# Mutations in a nanobody designed against a Capnocytophaga helix-turn-helix protein

The target is a DNA-binding helix-turn-helix protein from Capnocytophaga.

Target sequence: MNNNEILERIKKIRNLRGVKQEYIALQMGMSQSTYSKIENGNQKLTFEVIEKIADVLNIPINHLTQKGIQIIL

Starting nanobody, numbered sequentially along the chain: EVQLLESGGGLVQPGGSLRLSCAASGRISSFTNLAWFRQAPGKERELVSEIFSDGLRVYADSVKGRFTISRDNSKNTLYLQMNSLKPEDTAVYYCNAARRYGSRVTDYWGQGTLVTVSS

Structure prediction before any mutation:
């Protein structure tokens, strides 16, 4: 998956689980505005950041990066 | 130590249905996620479906609309209802139960149940 597809999946899972950006930012040790820039594609998305986001969302990292799956409530 | 035992596999014709069960020796409500994986001969094991404790579900594109994952906490059992089966669904199906807290993961696997879809 490319970075834009990964960001869309992060946003989808975060919203489905009712998690606010502020909570993820706090758990990652950054400001909410910095996290928002990352999630909206206005700042670099590194593998380390993806890994930390998966940890905060409590999902396997593959659910953020793997093609060919659908995620629903 | 938790043990998982799959059942419900077998030989079925294309278009048929099967229901897989995974009985757990412990309380399945203690797991953050429960999943079905499958492995066809000569292929890597792949995720089929997953259900999280908060109700979030994941399906492989190849099975969405045909397979339904569900759980019964009172019976400590995970289910996979498989409808409209195709030859491509032929595989050993494995139950997986995990406790995931951040990067810390403990999981358990069953021994598998064979599903063969053939005319």
């Amino acid at each position: 998956m490319n970075n834009n597809e990964i960001l869309e999946r992060i946003k989808k899972i975060r919203n489905l689980r009712g998690v606010k950006q502020e909570y993820i930012a706090l758990q990652m040790g950054m400001s909410q505005s910095t996290y928002s820039k990352i999630e909206n594609g206005n700042q670099k998305l590194t593998f380390e950041v993806i890994e930390k986001i998966a940890d905060v969302l409590n999902i396997p990292i593959n659910h953020l990066t793997q093609k060919g799956i659908q995620i629903i409530l | 130590e938790v043990q998982l035992l799959e059942s419900g596999g077998g030989l079925v014709q294309p278009g048929g249905s099967l229901r897989l069960s995974c009985a757990a020796s412990g309380r399945i409500s203690s797991f953050t996620n429960l999943a079905w994986f499958r492995q066809a001969p000569g292929k890597e094991r792949e995720l089929v479906s997953e259900i999280f404790s908060d109700g979030l579900r994941v399906y492989a594109d190849s099975v969405k609309g045909r397979f339904t994952i569900s759980r019964d906490n009172s019976k400590n059992t995970l289910y996979l209802q498989m409808n409209s089966l195709k030859p491509e669904d032929t595989a050993v199906y494995y139950c997986n139960a995990a406790r995931r807290y951040g990067s810390r993961v403990t999981d358990y696997w069953g021994q598998g149940t064979l599903v063969t879809v053939s005319s």

All structures and mutation effects here come from computation, and none is measured experimentally.

## CDR2 and CDR3 at the target's strand and loops

The first mutant changes G to Y at position 55 in the binder's CDR2, where glycine only grazes target I72 and L73. Computed binding goes down sharply. The mutant cannot be placed reliably on the target; the loop may need glycine's flexibility or lack room for a ring.

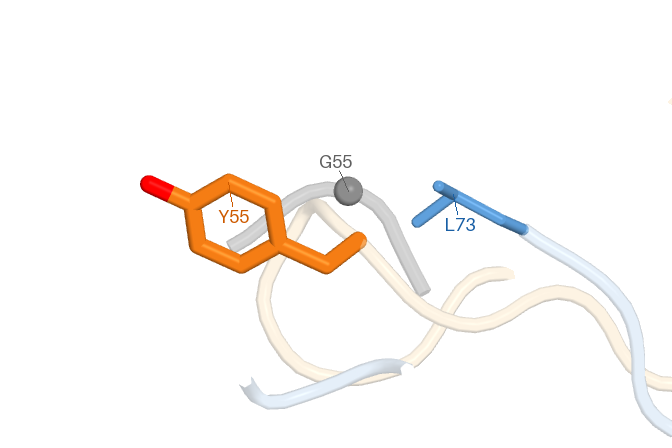
G to Y at position 55 near target L73, with the old residue in gray, the new one in orange and the target in blue. Dashes in these pictures mark polar contacts in a single prediction; the text counts only contacts that most of the models share.

In CDR3, R100 lies against target N58, I59 and P60 and forms a backbone hydrogen bond with N58. With R to K at position 100, computed binding goes far down. No dependable binding mode emerges, suggesting that positive charge alone cannot replace arginine.

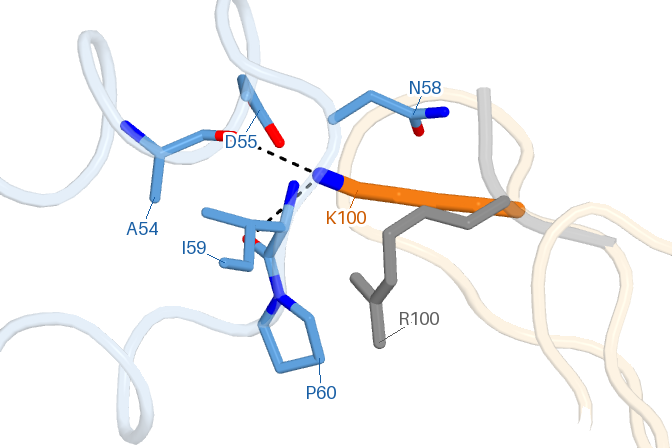
R to K at position 100, with target N58, I59 and P60.

The binder's R57 in CDR2 pairs backbone to backbone with target I72. Changing R to K at position 57 leaves computed binding about level, and the mutation is not kept. The hydrogen bond persists, as expected for a main-chain contact.

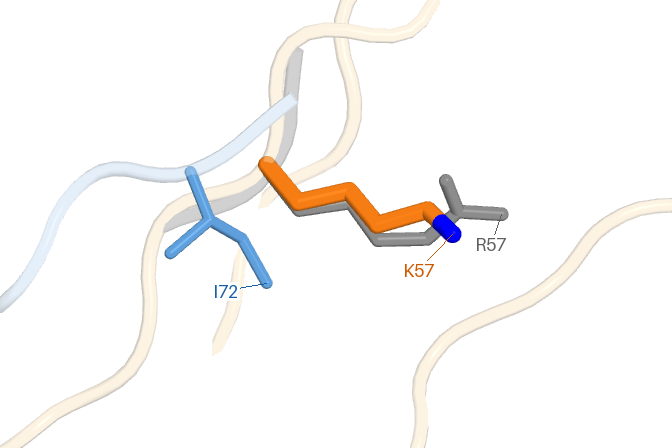
R to K at position 57, beside target I72.

Next comes R to I at position 100, again replacing the side chain that rests on target N58, I59 and P60. Computed binding goes down steeply. The placement is uncertain, and a short, branched hydrocarbon probably cannot cover this loop as arginine does.

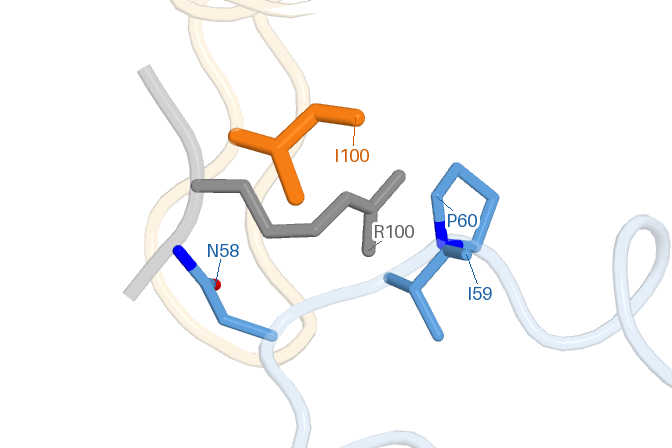
R to I at position 100, with target N58, I59 and P60.

G102 in CDR3 offers only a backbone hydrogen bond to target N58. With G to F at position 102, computed binding goes up, and this mutant becomes the best design so far. The bond remains, and the ring settles against target Q27, D55 and V56. Covering this helical surface apparently outweighs the loss of the backbone bond from the binder's R100 to N58.

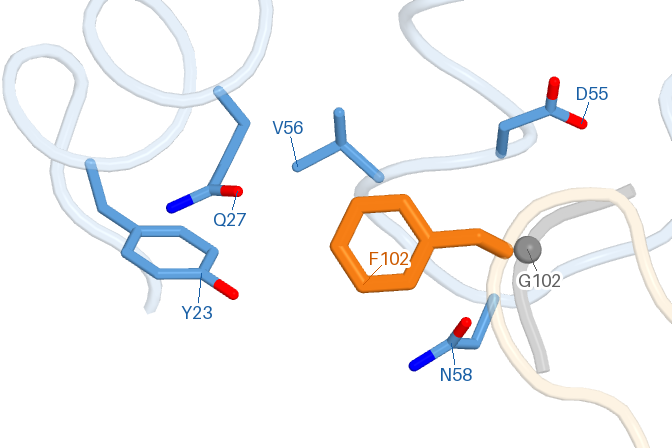
G to F at position 102, with target Y23, Q27, D55, V56 and N58.

## CDR2 between the target's helices and strand

The binder's L56 nestles against target L16, R17 and I71. A change of L to R at position 56 sends computed binding far down. No reliable complex is predicted, plausibly because a positive charge now faces greasy side chains and the target's own arginine.

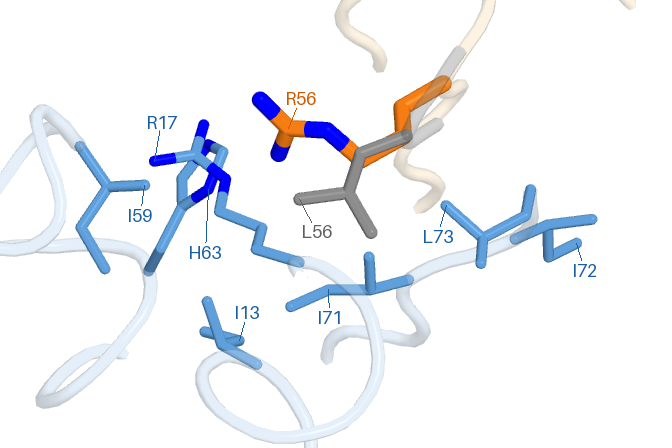
L to R at position 56, with target I13, R17, I71 and L73.

Another mutant has R to I at position 57, the residue whose backbone bonds to target I72. Computed binding goes down by a large margin. The bond survives and isoleucine adds side-chain contact with I72, so the contacts do not explain the loss.

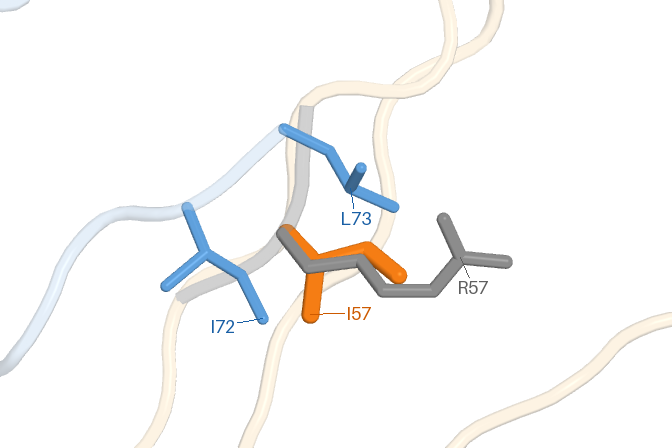
R to I at position 57, with target I72 and L73.

E50 in CDR2 hydrogen-bonds to target H63. Computed binding goes up with E to D at position 50, which joins F102 in the best design so far. Aspartate keeps the bond and also rests against the histidine, suggesting that the shorter acid fits this space more snugly.

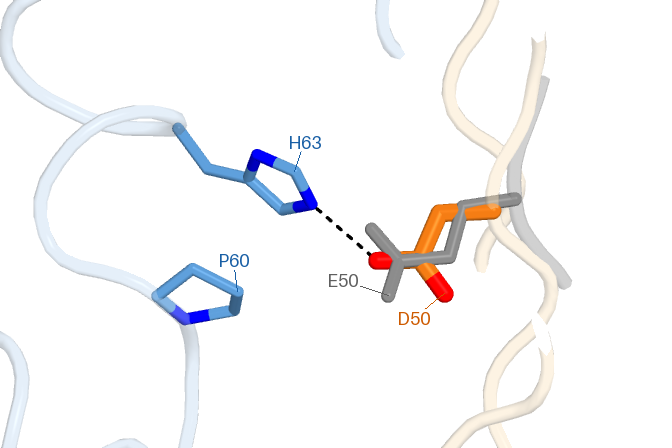
E to D at position 50, with target P60 and H63.

L to V at position 56 shortens a side chain that now meets target L16, R17, I71 and L73. Computed binding goes down heavily. Valine only brushes these residues and I72, so nonpolar character seems insufficient without leucine's reach.

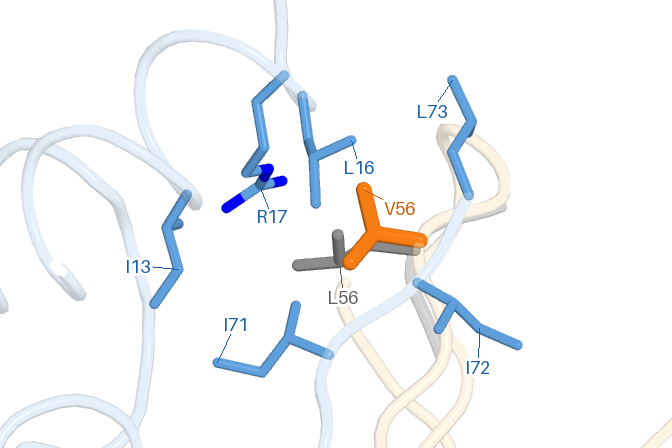
L to V at position 56, with target L16, R17, I71 and L73.

## CDR3 and the strand pairing at position 59

R to W at position 100 puts a large ring in place of the arginine lying along target N58, I59 and P60. Computed binding goes down sharply. Tryptophan retains only P60, and the binder's F102 loses target Q27, D55 and V56. The rigid bulk may displace the rest of CDR3.

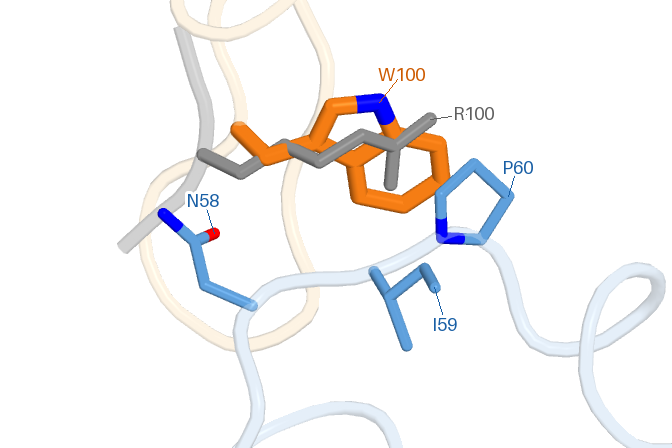
R to W at position 100, with target N58, I59 and P60.

S103 in CDR3 makes only glancing contact with target D55. After S to A at position 103, computed binding is essentially unchanged, and serine stays. Alanine is just as peripheral, so the hydroxyl appears to add little.

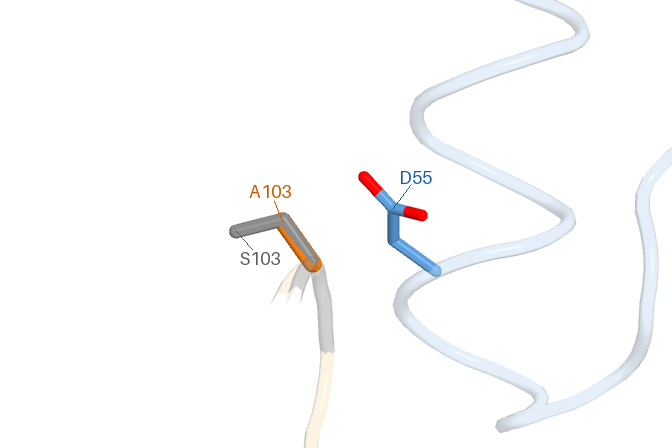
S to A at position 103, beside target D55.

Y59 in CDR2 pairs its backbone with target Q70 and leans on target I72. With Y to K at position 59, there is a large move down in computed binding. The backbone bond holds, but the I72 contact disappears, as does that between the binder's F102 and target D55. A flexible, charged chain is probably a poor cover for isoleucine.

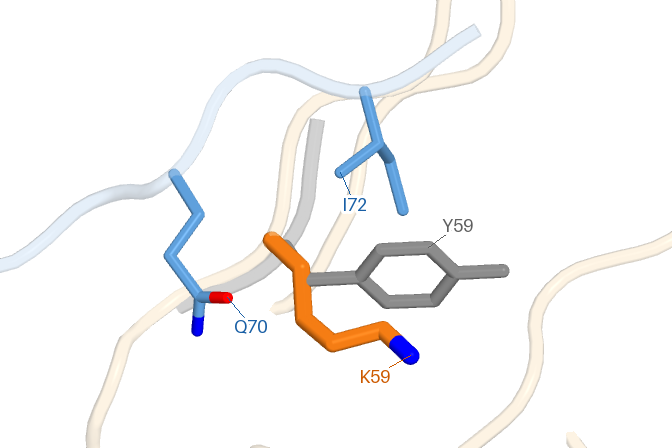
Y to K at position 59, with target Q70 and I72.

R to G at position 100 removes the side chain that spans target N58, I59 and P60. Computed binding goes far down. The mutant has no trustworthy placement, and together with lysine, isoleucine and tryptophan it points to a need for arginine's long reach and flat, charged tip.

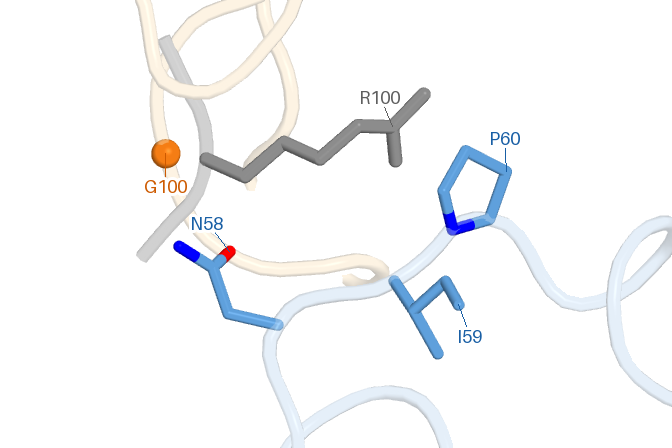
R to G at position 100, with target N58, I59 and P60.

Y to F at position 59 takes the hydroxyl off the residue that contacts target Q70 and I72. Computed binding holds roughly steady, and tyrosine is retained. Both contacts remain, and the binder's framework residue D61 gains packing against Q70. The ring therefore seems to matter more than the hydroxyl.

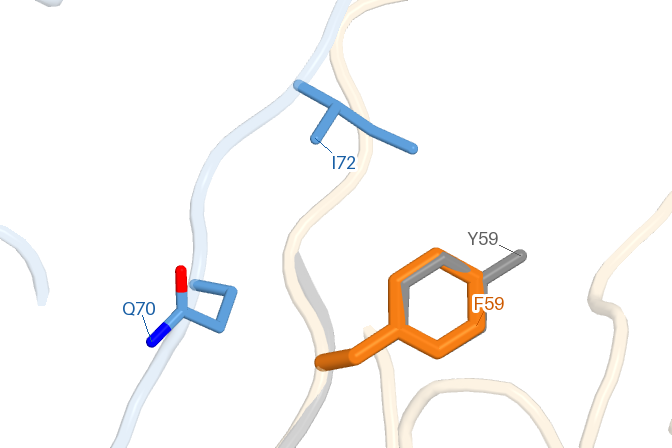
Y to F at position 59, with target Q70 and I72.

F to G at position 102 restores the starting residue, removing the ring that lies on target Q27, D55 and V56 next to a backbone bond with N58. Computed binding goes down steeply. Glycine merely skims D55, which supports the inference that the ring helps anchor CDR3.

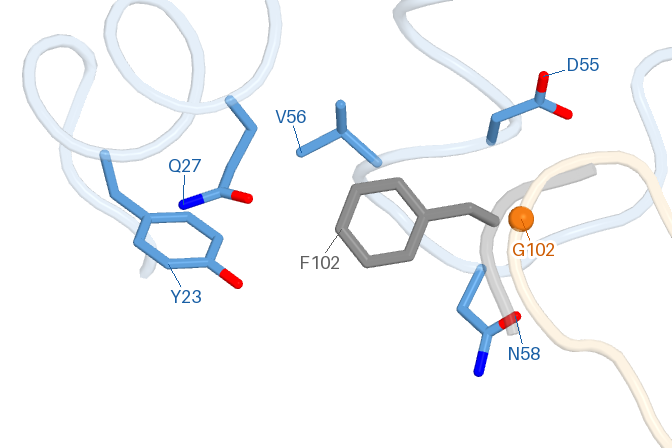
F to G at position 102, with target Q27, D55, V56 and N58.

## Contacts with the target's helices

D54 in CDR2 forms a salt bridge with target R17. D to W at position 54 brings computed binding down. Tryptophan lies against target I13, L16 and R17, but the salt bridge is gone. The binder's L56 also loses L16 and R17, and its V58 loses target I71, so the ring seems to gain contacts at its neighbors' expense.

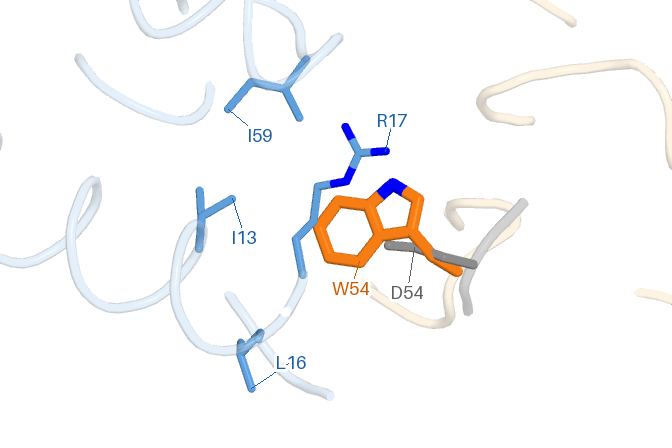
D to W at position 54, with target I13, L16 and R17.

D to N at position 50 neutralizes the acid that bonds to and rests against target H63. Computed binding goes down substantially. The hydrogen bond remains without the close packing, although the binder's R100 regains its backbone bond to target N58. Since glutamate also falls short of aspartate, both negative charge and short length probably count.

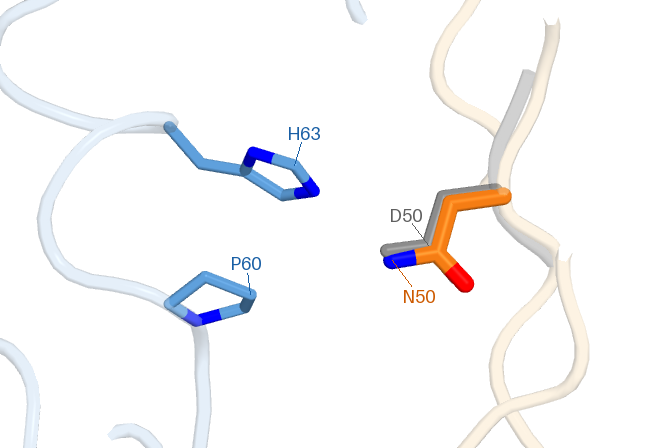
D to N at position 50, with target P60 and H63.

F to H at position 102 exchanges the ring on target Q27, D55 and V56, at the residue that also bonds to N58. Computed binding goes down. Histidine makes only faint contact with D55 and N58, probably because its smaller, more polar ring covers the patch poorly.

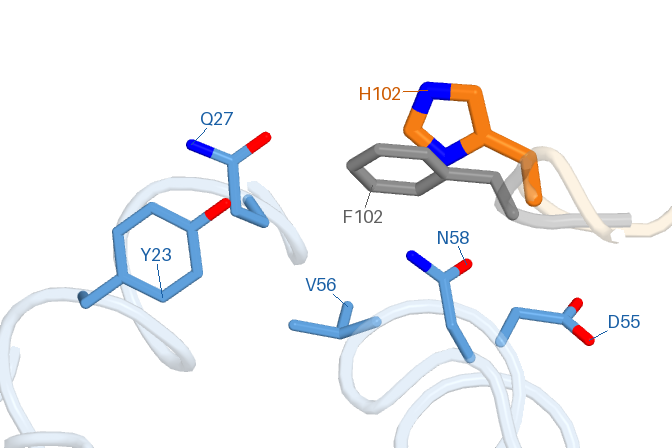
F to H at position 102, with target Q27, D55, V56 and N58.

## What the target favors

The best design overall carries E to D at position 50 and G to F at position 102. Its computed binding is far above that of the starting nanobody, and its interface is predicted with confidence.

Final sequence: EVQLLESGGGLVQPGGSLRLSCAASGRISSFTNLAWFRQAPGKERELVSDIFSDGLRVYADSVKGRFTISRDNSKNTLYLQMNSLKPEDTAVYYCNAARRYFSRVTDYWGQGTLVTVSS

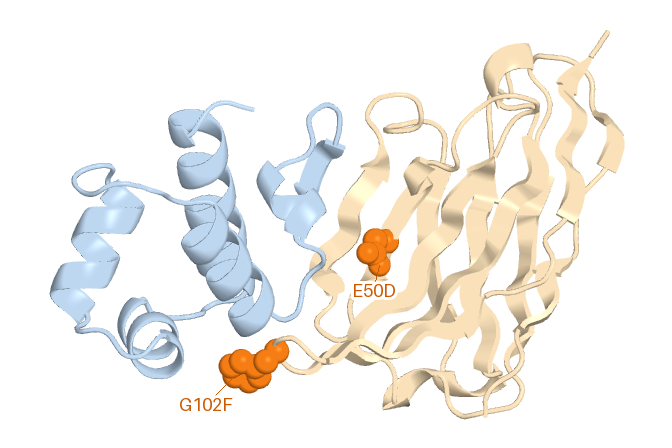
The final complex, with the target in pale blue, the binder in pale orange and the mutated side chains D50 and F102 as orange spheres.

The predictions favor a binder whose R57, Y59 and D61 pair through their backbones with target I72, Q70 and G68. Position 57 accepts a long basic side chain, R or K, and position 59 an aromatic ring, Y or F. The binder's F52 and V58, never varied here, add nonpolar contacts around target H63.

Around this core, the predictions favor a short acid at position 50 for target H63, aspartate at 54 for target R17, and leucine at 56 for the patch around target L16 and I71. In CDR3, they favor arginine at 100 along target N58 to P60 and phenylalanine at 102 against target Q27, D55 and V56, while position 103 takes serine or alanine.

They argue against bulky rings at binder positions 54 and 55, arginine or valine at 56, isoleucine at 57 and lysine at 59. They also disfavor a neutral amide at 50, glycine or histidine at 102, and every tested replacement for R100.